# Designing a minibinder for the chaperone Skp

The binder covers a long helical surface of Skp, a periplasmic chaperone for beta-barrel proteins from Maricaulaceae. Nonpolar side chains lie there among charged and polar ones.

Target sequence: MRLRALFAGIVVALGAMGAAQAQSILMIDEERILTESQVGQHIAGQLETIGREIQTELEAAAGPLSEENEALQAETSALSQEAIQERPDLMQRIQQLQANAQQLERLRRVRQQELVQTERQALQPVLQTLQTVLQELVDERSATVLLDRSQVVYGADSIDVTDTVIERLNQRIQTTPVTRVRAPEGESGQ

Starting 83-residue binder: MSRYIRKFYKKQLEKNIKKAEKEIRKKVKNPEVAEKVIKKVKKRLEKRFDEDGAGLFPPPDLLSYDENGNSNFFFLPPDGDDD

Predicted structure:
């Protein structure tokens, strides 16, 4: 009788220890890793600089259009829409301005894609290093599943290894080349 | 679109809205009409930003308004009816 009670107590205690060791799931916050790491902050700063350069290029390309817009406004300020439409010379300039504005919008979209591709290329060595760090953590913790925070409704802090990942990433990579990708020179660019 | 790039373009959108507000208040005589025009321009710029994440074109300098708040030109690409 007492021996059976002792065995039942031991089995329950071993079962509880096994349940406490069931940390086979890890969670990371990839957004935090990329925004809070040294290399992530480096990339963000470089992309901001390139973005400002692109904005300056686009503003310079807009200058002649802005000048023609102001000239057309001054020439038409006393005219009705009907009077403007009866002037083929004004209609041609307005149509040309609209066409030039559409060309500038295409240039803007090309420059936006250059910035997106610049980011993707700059992130490649970071993501490769991150994959190595994550594999090492999964092995060290004997994890069976690694989840991103966006895939989890609730995650306890005990399964969250984001800070550890950031620390290890910072030890391995602090900067990466951030070289502006350029679209081929062509009709839509300059 | 990346969160880094979208944050940068959000700042540029805010600058363009402020510039448009300043230019419209300068050109449009009636303050009530000016505020109505500003609301329409802001909505249009924000809509373009939501659609493609860059939202920077057209620059506010291409928006032409007379002193009564009327647009004398159609310098914008077709964008459909905003209002």
């Amino acid at each position: 009788m007492r021996l059976r009670a002792l065995f039942a107590g031991i089995v329950v205690a071993l079962g509880a220890m096994g349940a406490a060791q069931a940390q086979s799931i890890l969670m990371i916050d990839e957004e935090r890793i990329l925004t809070e790491s040294q290399v992530g902050q480096h990339i963000a700063g470089q992309l901001e600089t390139i973005g400002r350069e692109i904005q300056t290029e686009l503003e310079a390309a807009a200058g002649p259009l802005s000048e023609e817009n102001e000239a057309l406004q001054a020439e038409t300020s006393a005219l009705s829409q009907e009077a403007i439409q009866e002037r083929p010379d004004l209609m041609q300039r307005i149509q040309q301005l609209q066409a030039n504005a559409q060309q500038l919008e295409r240039l803007r979209r090309v420059r936006q894609q250059e910035l997106v591709q610049t980011e993707r290329q700059a992130l490649q060595p970071v993501l490769q290093t991150l994959q190595t760090v994550l594999q090492e953590l999964v092995d060290e913790r004997s994890a069976t599943v690694l989840l991103d925070r966006s895939q989890v409704v609730y995650g306890a802090d005990s399964i969250d290894v984001t800070d550890t990942v950031i620390e290890r990433l910072n030890q391995r990579i602090q900067t990466t080349p951030v070289t502006r990708v350029r679209a081929p020179e062509g009709e839509s660019g300059q | 679109m990346s969160r880094y790039i979208r944050k940068f373009y959000k700042k540029q959108l805010e600058k363009n809205i402020k510039k448009a507000e300043k230019e419209i208040r300068k050109k449009v005589k009636n303050p009530e009409v000016a505020e109505k025009v500003i609301k329409k321009v802001k909505k249009r710029l924000e809509k373009r930003f939501d659609e493609d994440g860059a939202g920077l074109f057209p620059p506010p300098d291409l928006l032409s308004y007379d002193e009564n708040g009327n647009s004398n030109f159609f310098f914008l690409p077709p964008d459909g009816d905003d209002d």

All structures and binding effects here come from computer modelling, not measurement. Each design is compared with the parent sequence, the best so far. Mutations are always in the binder, and the residues they contact are Skp's.

## 1. Asp61→Phe + Phe73→Val

Binder loop residue Asp61 grazes Skp's Ser66 and Asn69, while Phe73 grazes Gln81. What follows from making one aromatic and shrinking the other?

Result: The pair is predicted to be harmful. The variant cannot be placed confidently, so contacts offer no explanation.

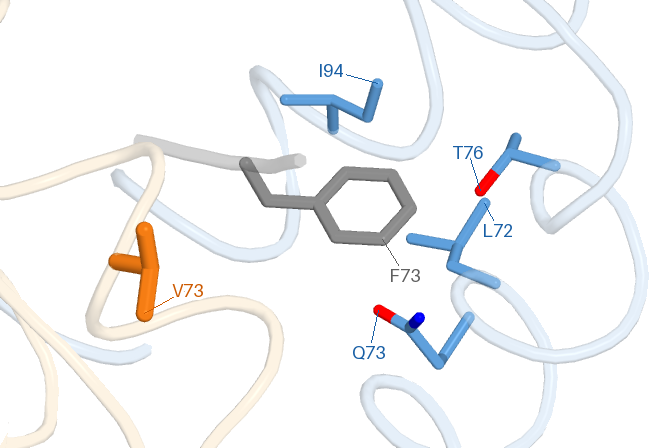
Phe73→Val, overlaid on the parent's pose near Skp's Leu72, Gln73, Thr76 and Ile94, with the old side chain gray, the new orange and target residues blue. Only one of the repeated predictions is pictured each time, with dashes for its possible hydrogen bonds; the text goes by what most predictions agree on, which may be fewer bonds.

## 2. Arg3→Leu + Tyr4→Phe + Ile5→Val

In the binder's first helix, Arg3 forms a salt bridge with Skp's Glu31, Tyr4 hydrogen-bonds to Leu34's backbone, and Ile5 meets Leu115, Val116 and Glu119. How does a wholly nonpolar trio fare?

Result: It outperforms in silico and becomes the parent sequence. Leu3 lies against Skp's Glu31, Leu34 and Thr35, Phe4 additionally reaches Gly40 and Ile43, and all three backbones hydrogen-bond to Glu119. The helix probably seats more snugly.

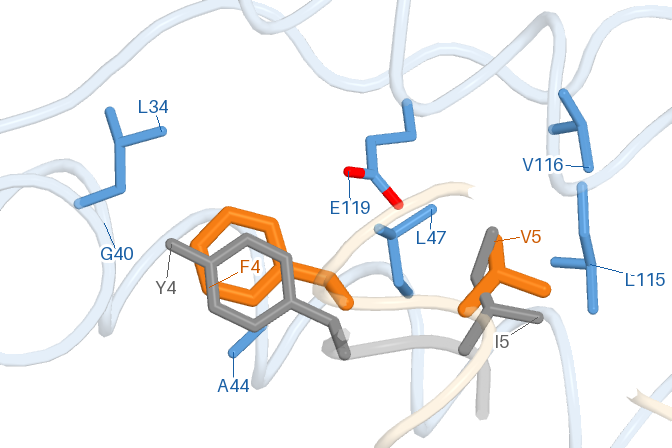
Tyr4→Phe + Ile5→Val beside Skp's Leu34, Leu47, Leu115 and Glu119.

## 3. Met1→Glu + Phe57→Ala

Met1 brushes Skp's Gln112, and loop residue Phe57 rests on Ala101, Leu104, Glu105 and Arg108. What happens with an acidic first residue and no ring at 57?

Result: The mutations are predicted to be helpful and are kept. The binder shifts, Ala57's backbone bonds to Skp's Gln55 and Arg108, and binder Arg48 pairs with Glu105. Removing the ring may let the loop resettle.

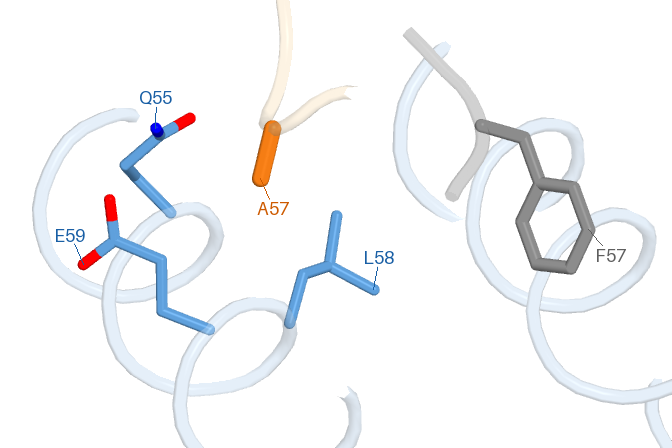
Phe57→Ala near Skp's Gln55, Leu58 and Glu59, with the old binder overlaid on the new pose.

## 4. Phe4→Leu + Ala54→Gly + Pro60→Tyr

Phe4 fills the pocket around Skp's Leu34 and Leu47. In the loop, Ala54 skims Arg108 and Gln112, and Pro60 touches Leu65. Does redistributing their bulk matter?

Result: The set is predicted to be harmless but is not adopted. Leu4 covers less of the pocket, while Tyr60 reaches Skp's Ala62 and Leu104, so losses and gains may cancel.

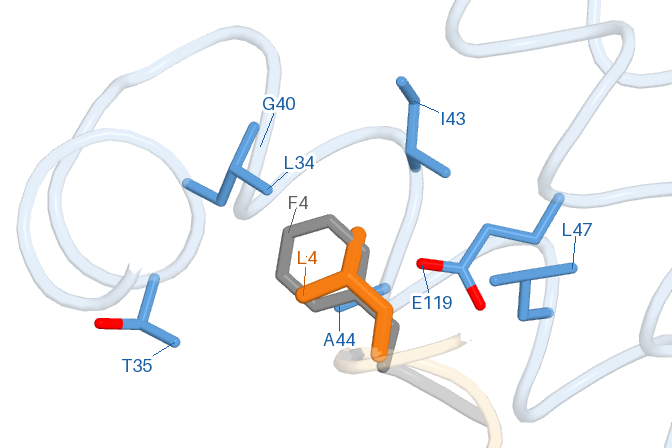
Phe4→Leu among Skp's Leu34, Ile43, Ala44 and Leu47.

## 5. Lys7→Val + Arg48→Ala + Asp52→Pro

Lys7 grazes Skp's Glu31 and Thr35, while second-helix Arg48 and Asp52 form salt bridges with Glu105 and Arg109, respectively. What does removing these charges do?

Result: This design underperforms in silico. Both bridges disappear, which may explain it, and proline could also distort the helix.

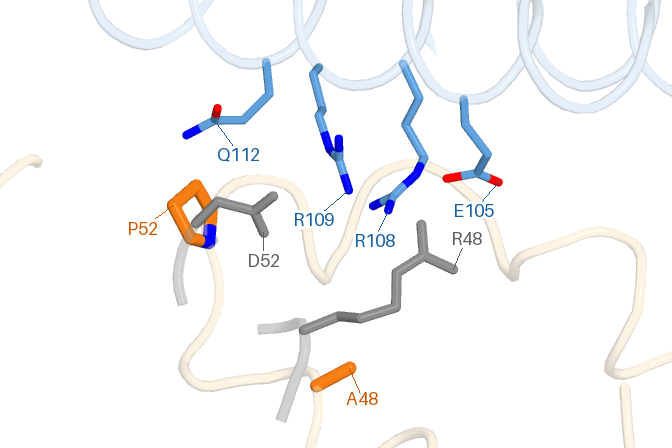
Arg48→Ala + Asp52→Pro opposite Skp's Glu105, Arg108 and Arg109.

## 6. Tyr9→Thr + Ser64→Asn

First-helix Tyr9 touches Skp's Leu115 and bonds to Gln112's backbone, while loop residue Ser64 bonds to Asn69. How do these polar replacements compare?

Result: They tie in silico, leaving the parent unchanged. Asn64 preserves its bond, while Thr9 makes no lasting contact. The tyrosine seems dispensable, though new packing elsewhere may compensate.

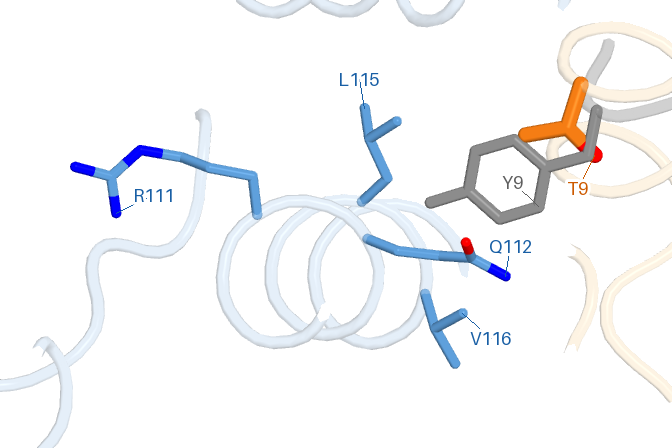
Tyr9→Thr near Skp's Gln112 and Leu115.

## 7. Tyr9→Leu + Ala57→Leu + Phe75→Tyr

Tyr9 contacts Skp's Gln112 and Leu115, Ala57's backbone bonds to Gln55 and Arg108, and loop residue Phe75 skims Gln98. What do two leucines and a tyrosine bring?

Result: Predicted to be helpful, all three are carried forward. Leu9 still touches Skp's Gln112, and Leu57 keeps the Gln55 bond while resting against Leu58 and Glu59. That added packing plausibly contributes.

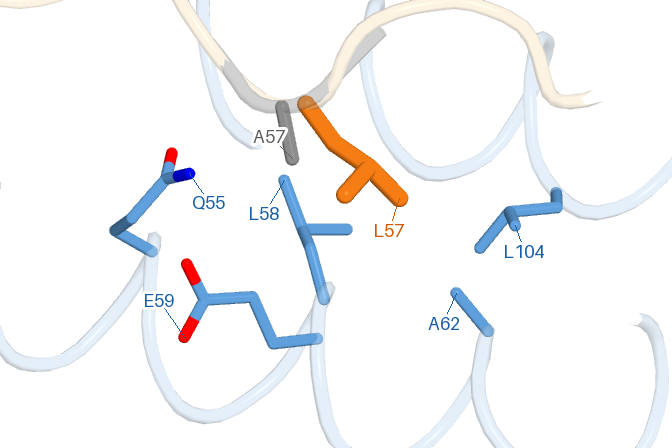
Ala57→Leu beside Skp's Gln55, Leu58 and Glu59.

## 8. Lys11→Gln + Gly53→Ser + Leu56→Gln

First-helix Lys11 pairs with Skp's Glu48. In the loop, Gly53's backbone bonds to Gln112, and Leu56 nestles against Leu58, Arg108 and Gln112. Do neutral polar residues suit these positions?

Result: Together they are predicted to be harmful. The pose moves, the salt bridge and Gly53's bond vanish, and Gln56 trades packing for a hydrogen bond to Skp's Arg108. Any of these losses could matter.

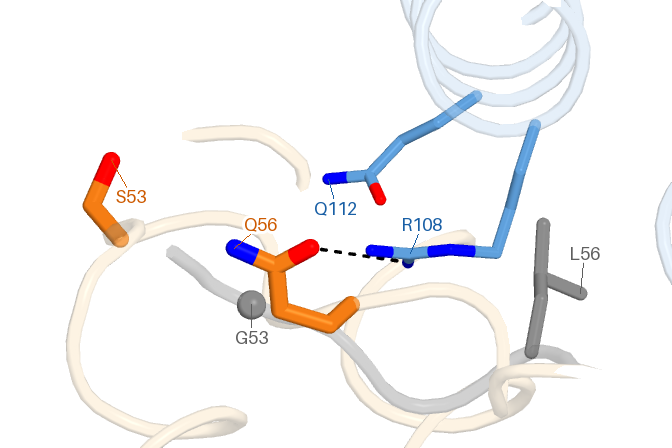
Gly53→Ser + Leu56→Gln near Skp's Arg108 and Gln112, with the old binder overlaid on the new pose.

## 9. Ala54→Asp + Phe74→Tyr + Tyr75→Val

Ala54 skims Skp's Arg108, Tyr75 skims Gln98, and Phe74 sits among Leu72, Gln73, Thr76 and Ile94. How do these loop mutations fare?

Result: They are predicted to be harmless, and the parent stays. Tyr74 retains most packing and hydrogen-bonds to Skp's Thr76. Asp54 pairs with Arg108 but approaches Glu105, so repulsion may offset attraction.

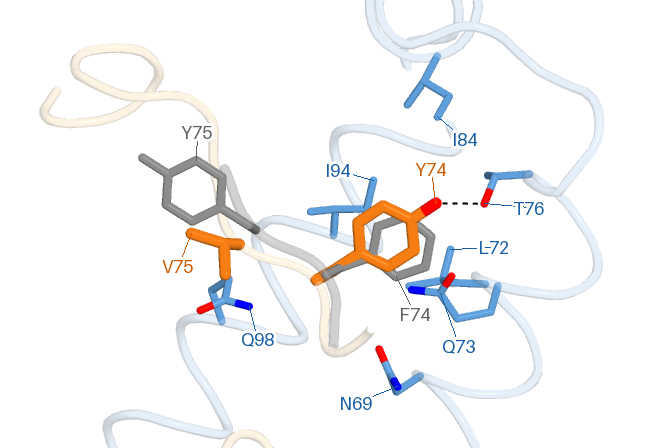
Phe74→Tyr + Tyr75→Val near Skp's Thr76, Ile94 and Gln98.

## 10. Glu1→Asp + Phe4→His + Ala54→Arg

Glu1 brushes Skp's Glu119, Phe4 occupies the Leu34 pocket, and Ala54 lies near Arg108. What happens with a shorter acid, a polar ring and a positive charge?

Result: The design underperforms in silico. His4 gains hydrogen bonds but loses Skp's Thr35 and Ile43, perhaps a poor trade in a largely nonpolar pocket. Arg54 pairs with Glu105 but crowds the like-charged Arg108.

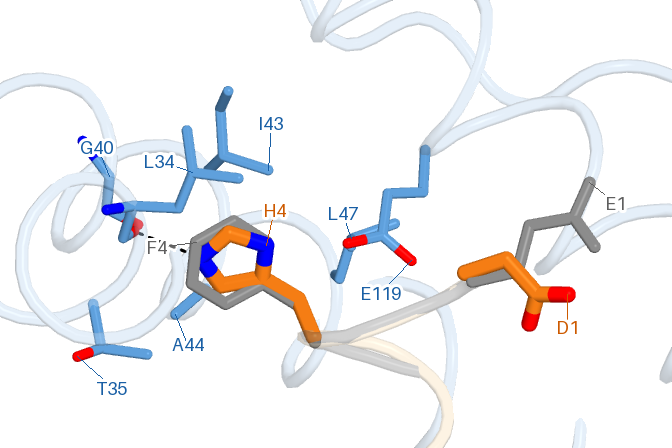
Glu1→Asp + Phe4→His with Skp's Leu34, Gly40 and Glu119.

## 11. Leu3→His + Leu56→Gln + Leu76→Tyr

Leu3 covers Skp's Glu31, Leu34 and Thr35, Leu56 meets Leu58, Arg108 and Gln112, and loop residue Leu76 grazes Gln98. What if all three become more polar?

Result: This is predicted to be very harmful. The binder shifts, His3 bonds to Skp's Glu31 but leaves Thr35, and Gln56 makes only a backbone bond to Gln112. Lost nonpolar packing is a likely cause.

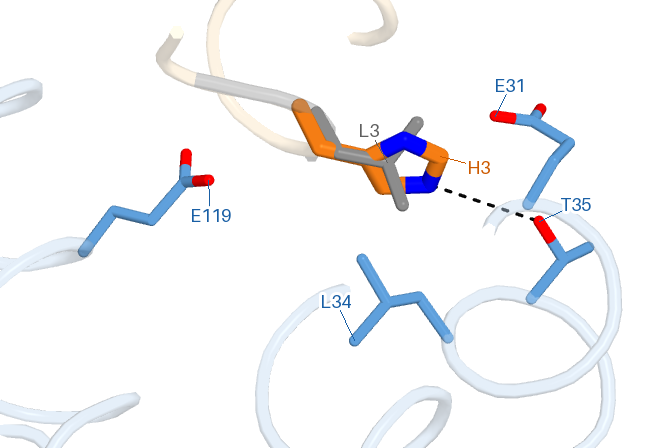
Leu3→His beside Skp's Glu31, Leu34 and Thr35.

## 12. Phe4→Trp + Val5→Arg + Pro77→Ser

Phe4 fills its pocket, Val5 touches Skp's Leu115, Val116 and Glu119, and loop residue Pro77 has no lasting partner. How does a design with a bulkier first helix compare?

Result: It underperforms greatly in silico, although Trp4 reaches Skp's Leu123 and Arg5 pairs with Glu119. Binder Ser2 loses its Val116 contact and Leu3 its Glu119 bond, suggesting that bulk unseats the helix tip.

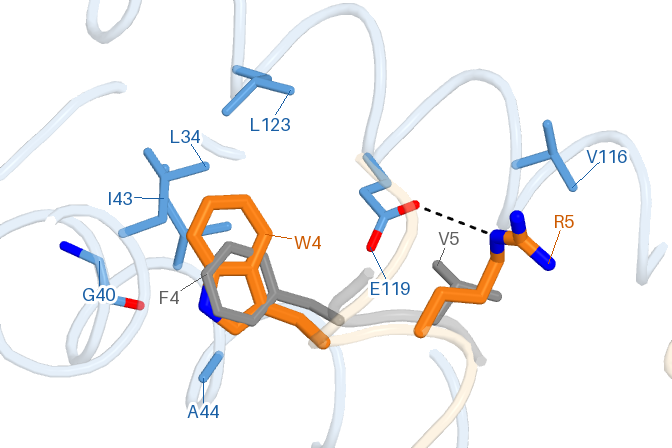
Phe4→Trp + Val5→Arg among Skp's Ile43, Val116, Glu119 and Leu123.

## 13. Gln12→His + Ala54→Asp

First-helix Gln12 lightly touches Skp's Gln55, as Ala54 does Arg108 and Gln112. Does changing these marginal contacts register?

Result: The pair is predicted to be harmful. His12 only grazes Skp's Arg52, Asp54 again meets both charges, and binder Leu57's backbone bond moves from Gln55 to Arg108. Design 9 tolerated Asp54, so histidine may be responsible, but the contacts are inconclusive.

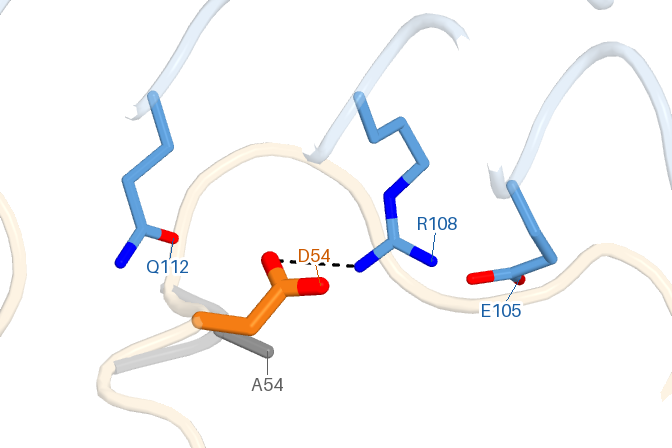
Ala54→Asp near Skp's Glu105, Arg108 and Gln112.

## 14. Ala54→Gln + Phe73→Ser + Phe74→Tyr

Ala54 skims Skp's Arg108, Phe73 now lies on Asn69, Leu97 and Ala101, and Phe74 sits by Leu72 and Ile94. What does a more polar loop do?

Result: It underperforms in silico. Gln54 bonds to Skp's Glu105 and Tyr74 to Thr76, but Ser73 gives up the ring's packing, probably the main cost.

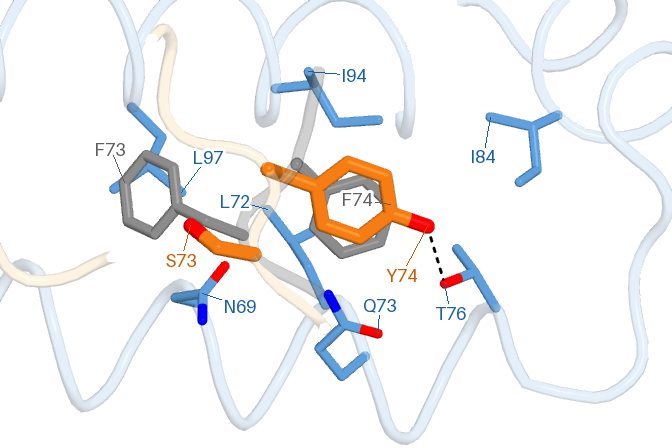
Phe73→Ser + Phe74→Tyr beside Skp's Asn69, Thr76 and Leu97.

## 15. Leu57→Val + Tyr75→Asn

Leu57 rests on Skp's Leu58 and Glu59, while Tyr75 hardly reaches Gln98. What comes of shrinking both?

Result: The design outperforms in silico and becomes the parent sequence. Both positions keep their contacts, and binder Gln12 settles against Skp's Gln55. These small differences do not clearly explain the gain.

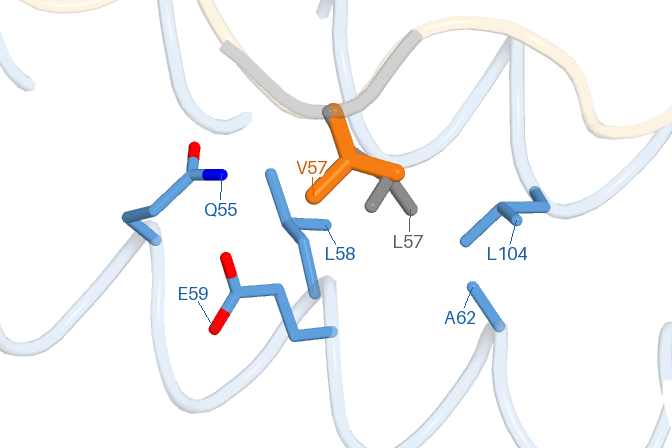
Leu57→Val near Skp's Gln55, Leu58 and Glu59.

## 16. Val5→Trp + Arg48→Tyr + Asn72→Tyr

Val5 sits among Skp's Leu47, Leu115 and Val116, Arg48 pairs with Glu105, and loop residue Asn72 makes backbone bonds to Asn69 and Gln73. How do aromatics fare here?

Result: They are predicted to be strongly harmful. Trp5 and Tyr72 still touch Skp but lose their backbone bonds, and Tyr48 cannot form the salt bridge. The large rings may prevent close seating.

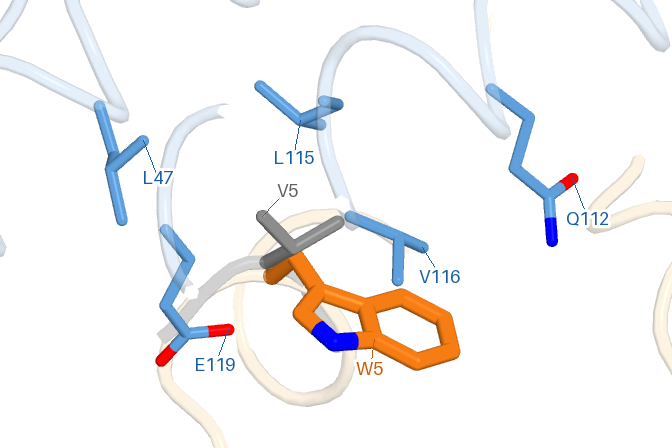
Val5→Trp among Skp's Leu47, Leu115, Val116 and Glu119.

## 17. Gln12→Arg + Leu56→Val + Phe74→Gly

Gln12 meets Skp's Gln55, Leu56 spans Ile54, Leu58, Arg108 and Gln112, and Phe74 covers the Leu72 and Ile94 patch. What if the first grows and the others shrink?

Result: In silico, the design underperforms by a wide margin. Arg12 keeps its contact, but the pose shifts, Val56 only grazes Skp's Leu58, and Gly74 disengages. Two loop anchors appear to fail together.

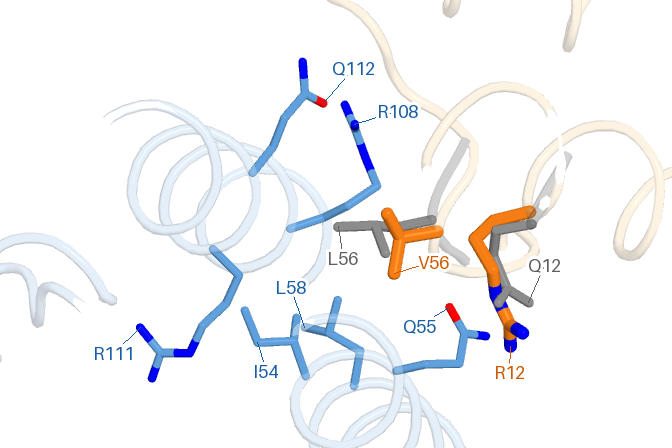
Gln12→Arg + Leu56→Val near Skp's Gln55, Leu58 and Arg108.

## What Skp wants from a binder

Design 15 is the best overall. It carries forward designs 2, 3 and 7, far outperforms the start in silico, and has a confidently modelled interface.

Its sequence: ESLFVRKFLKKQLEKNIKKAEKEIRKKVKNPEVAEKVIKKVKKRLEKRFDEDGAGLVPPPDLLSYDENGNSNFFNLPPDGDDD

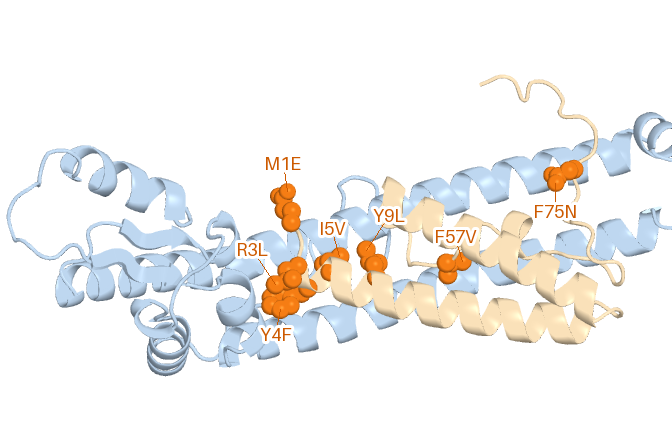
The final complex, with Skp pale blue, the binder pale orange and side chains differing from the start as orange spheres.

Because mutations came in groups, individual preferences are inferences. The predictions favor a nonpolar first helix, with binder Leu3, Phe4 and Val5 seated so that their backbones bond to Skp's Glu119. In the binder's loop, they favor leucine at 56, a modest aliphatic residue at 57, and aromatic rings at 73 and 74. They also favor keeping binder Arg48 opposite Skp's Glu105, while positions 9 and 75 accept varied side chains.

The predictions disfavor bulky residues at binder position 5, histidine or tryptophan at 4, polar residues at 3 or 56, and shrinking 56, 73 or 74. Neither charge shows a predicted benefit at 54, where Skp presents an acid and a base side by side.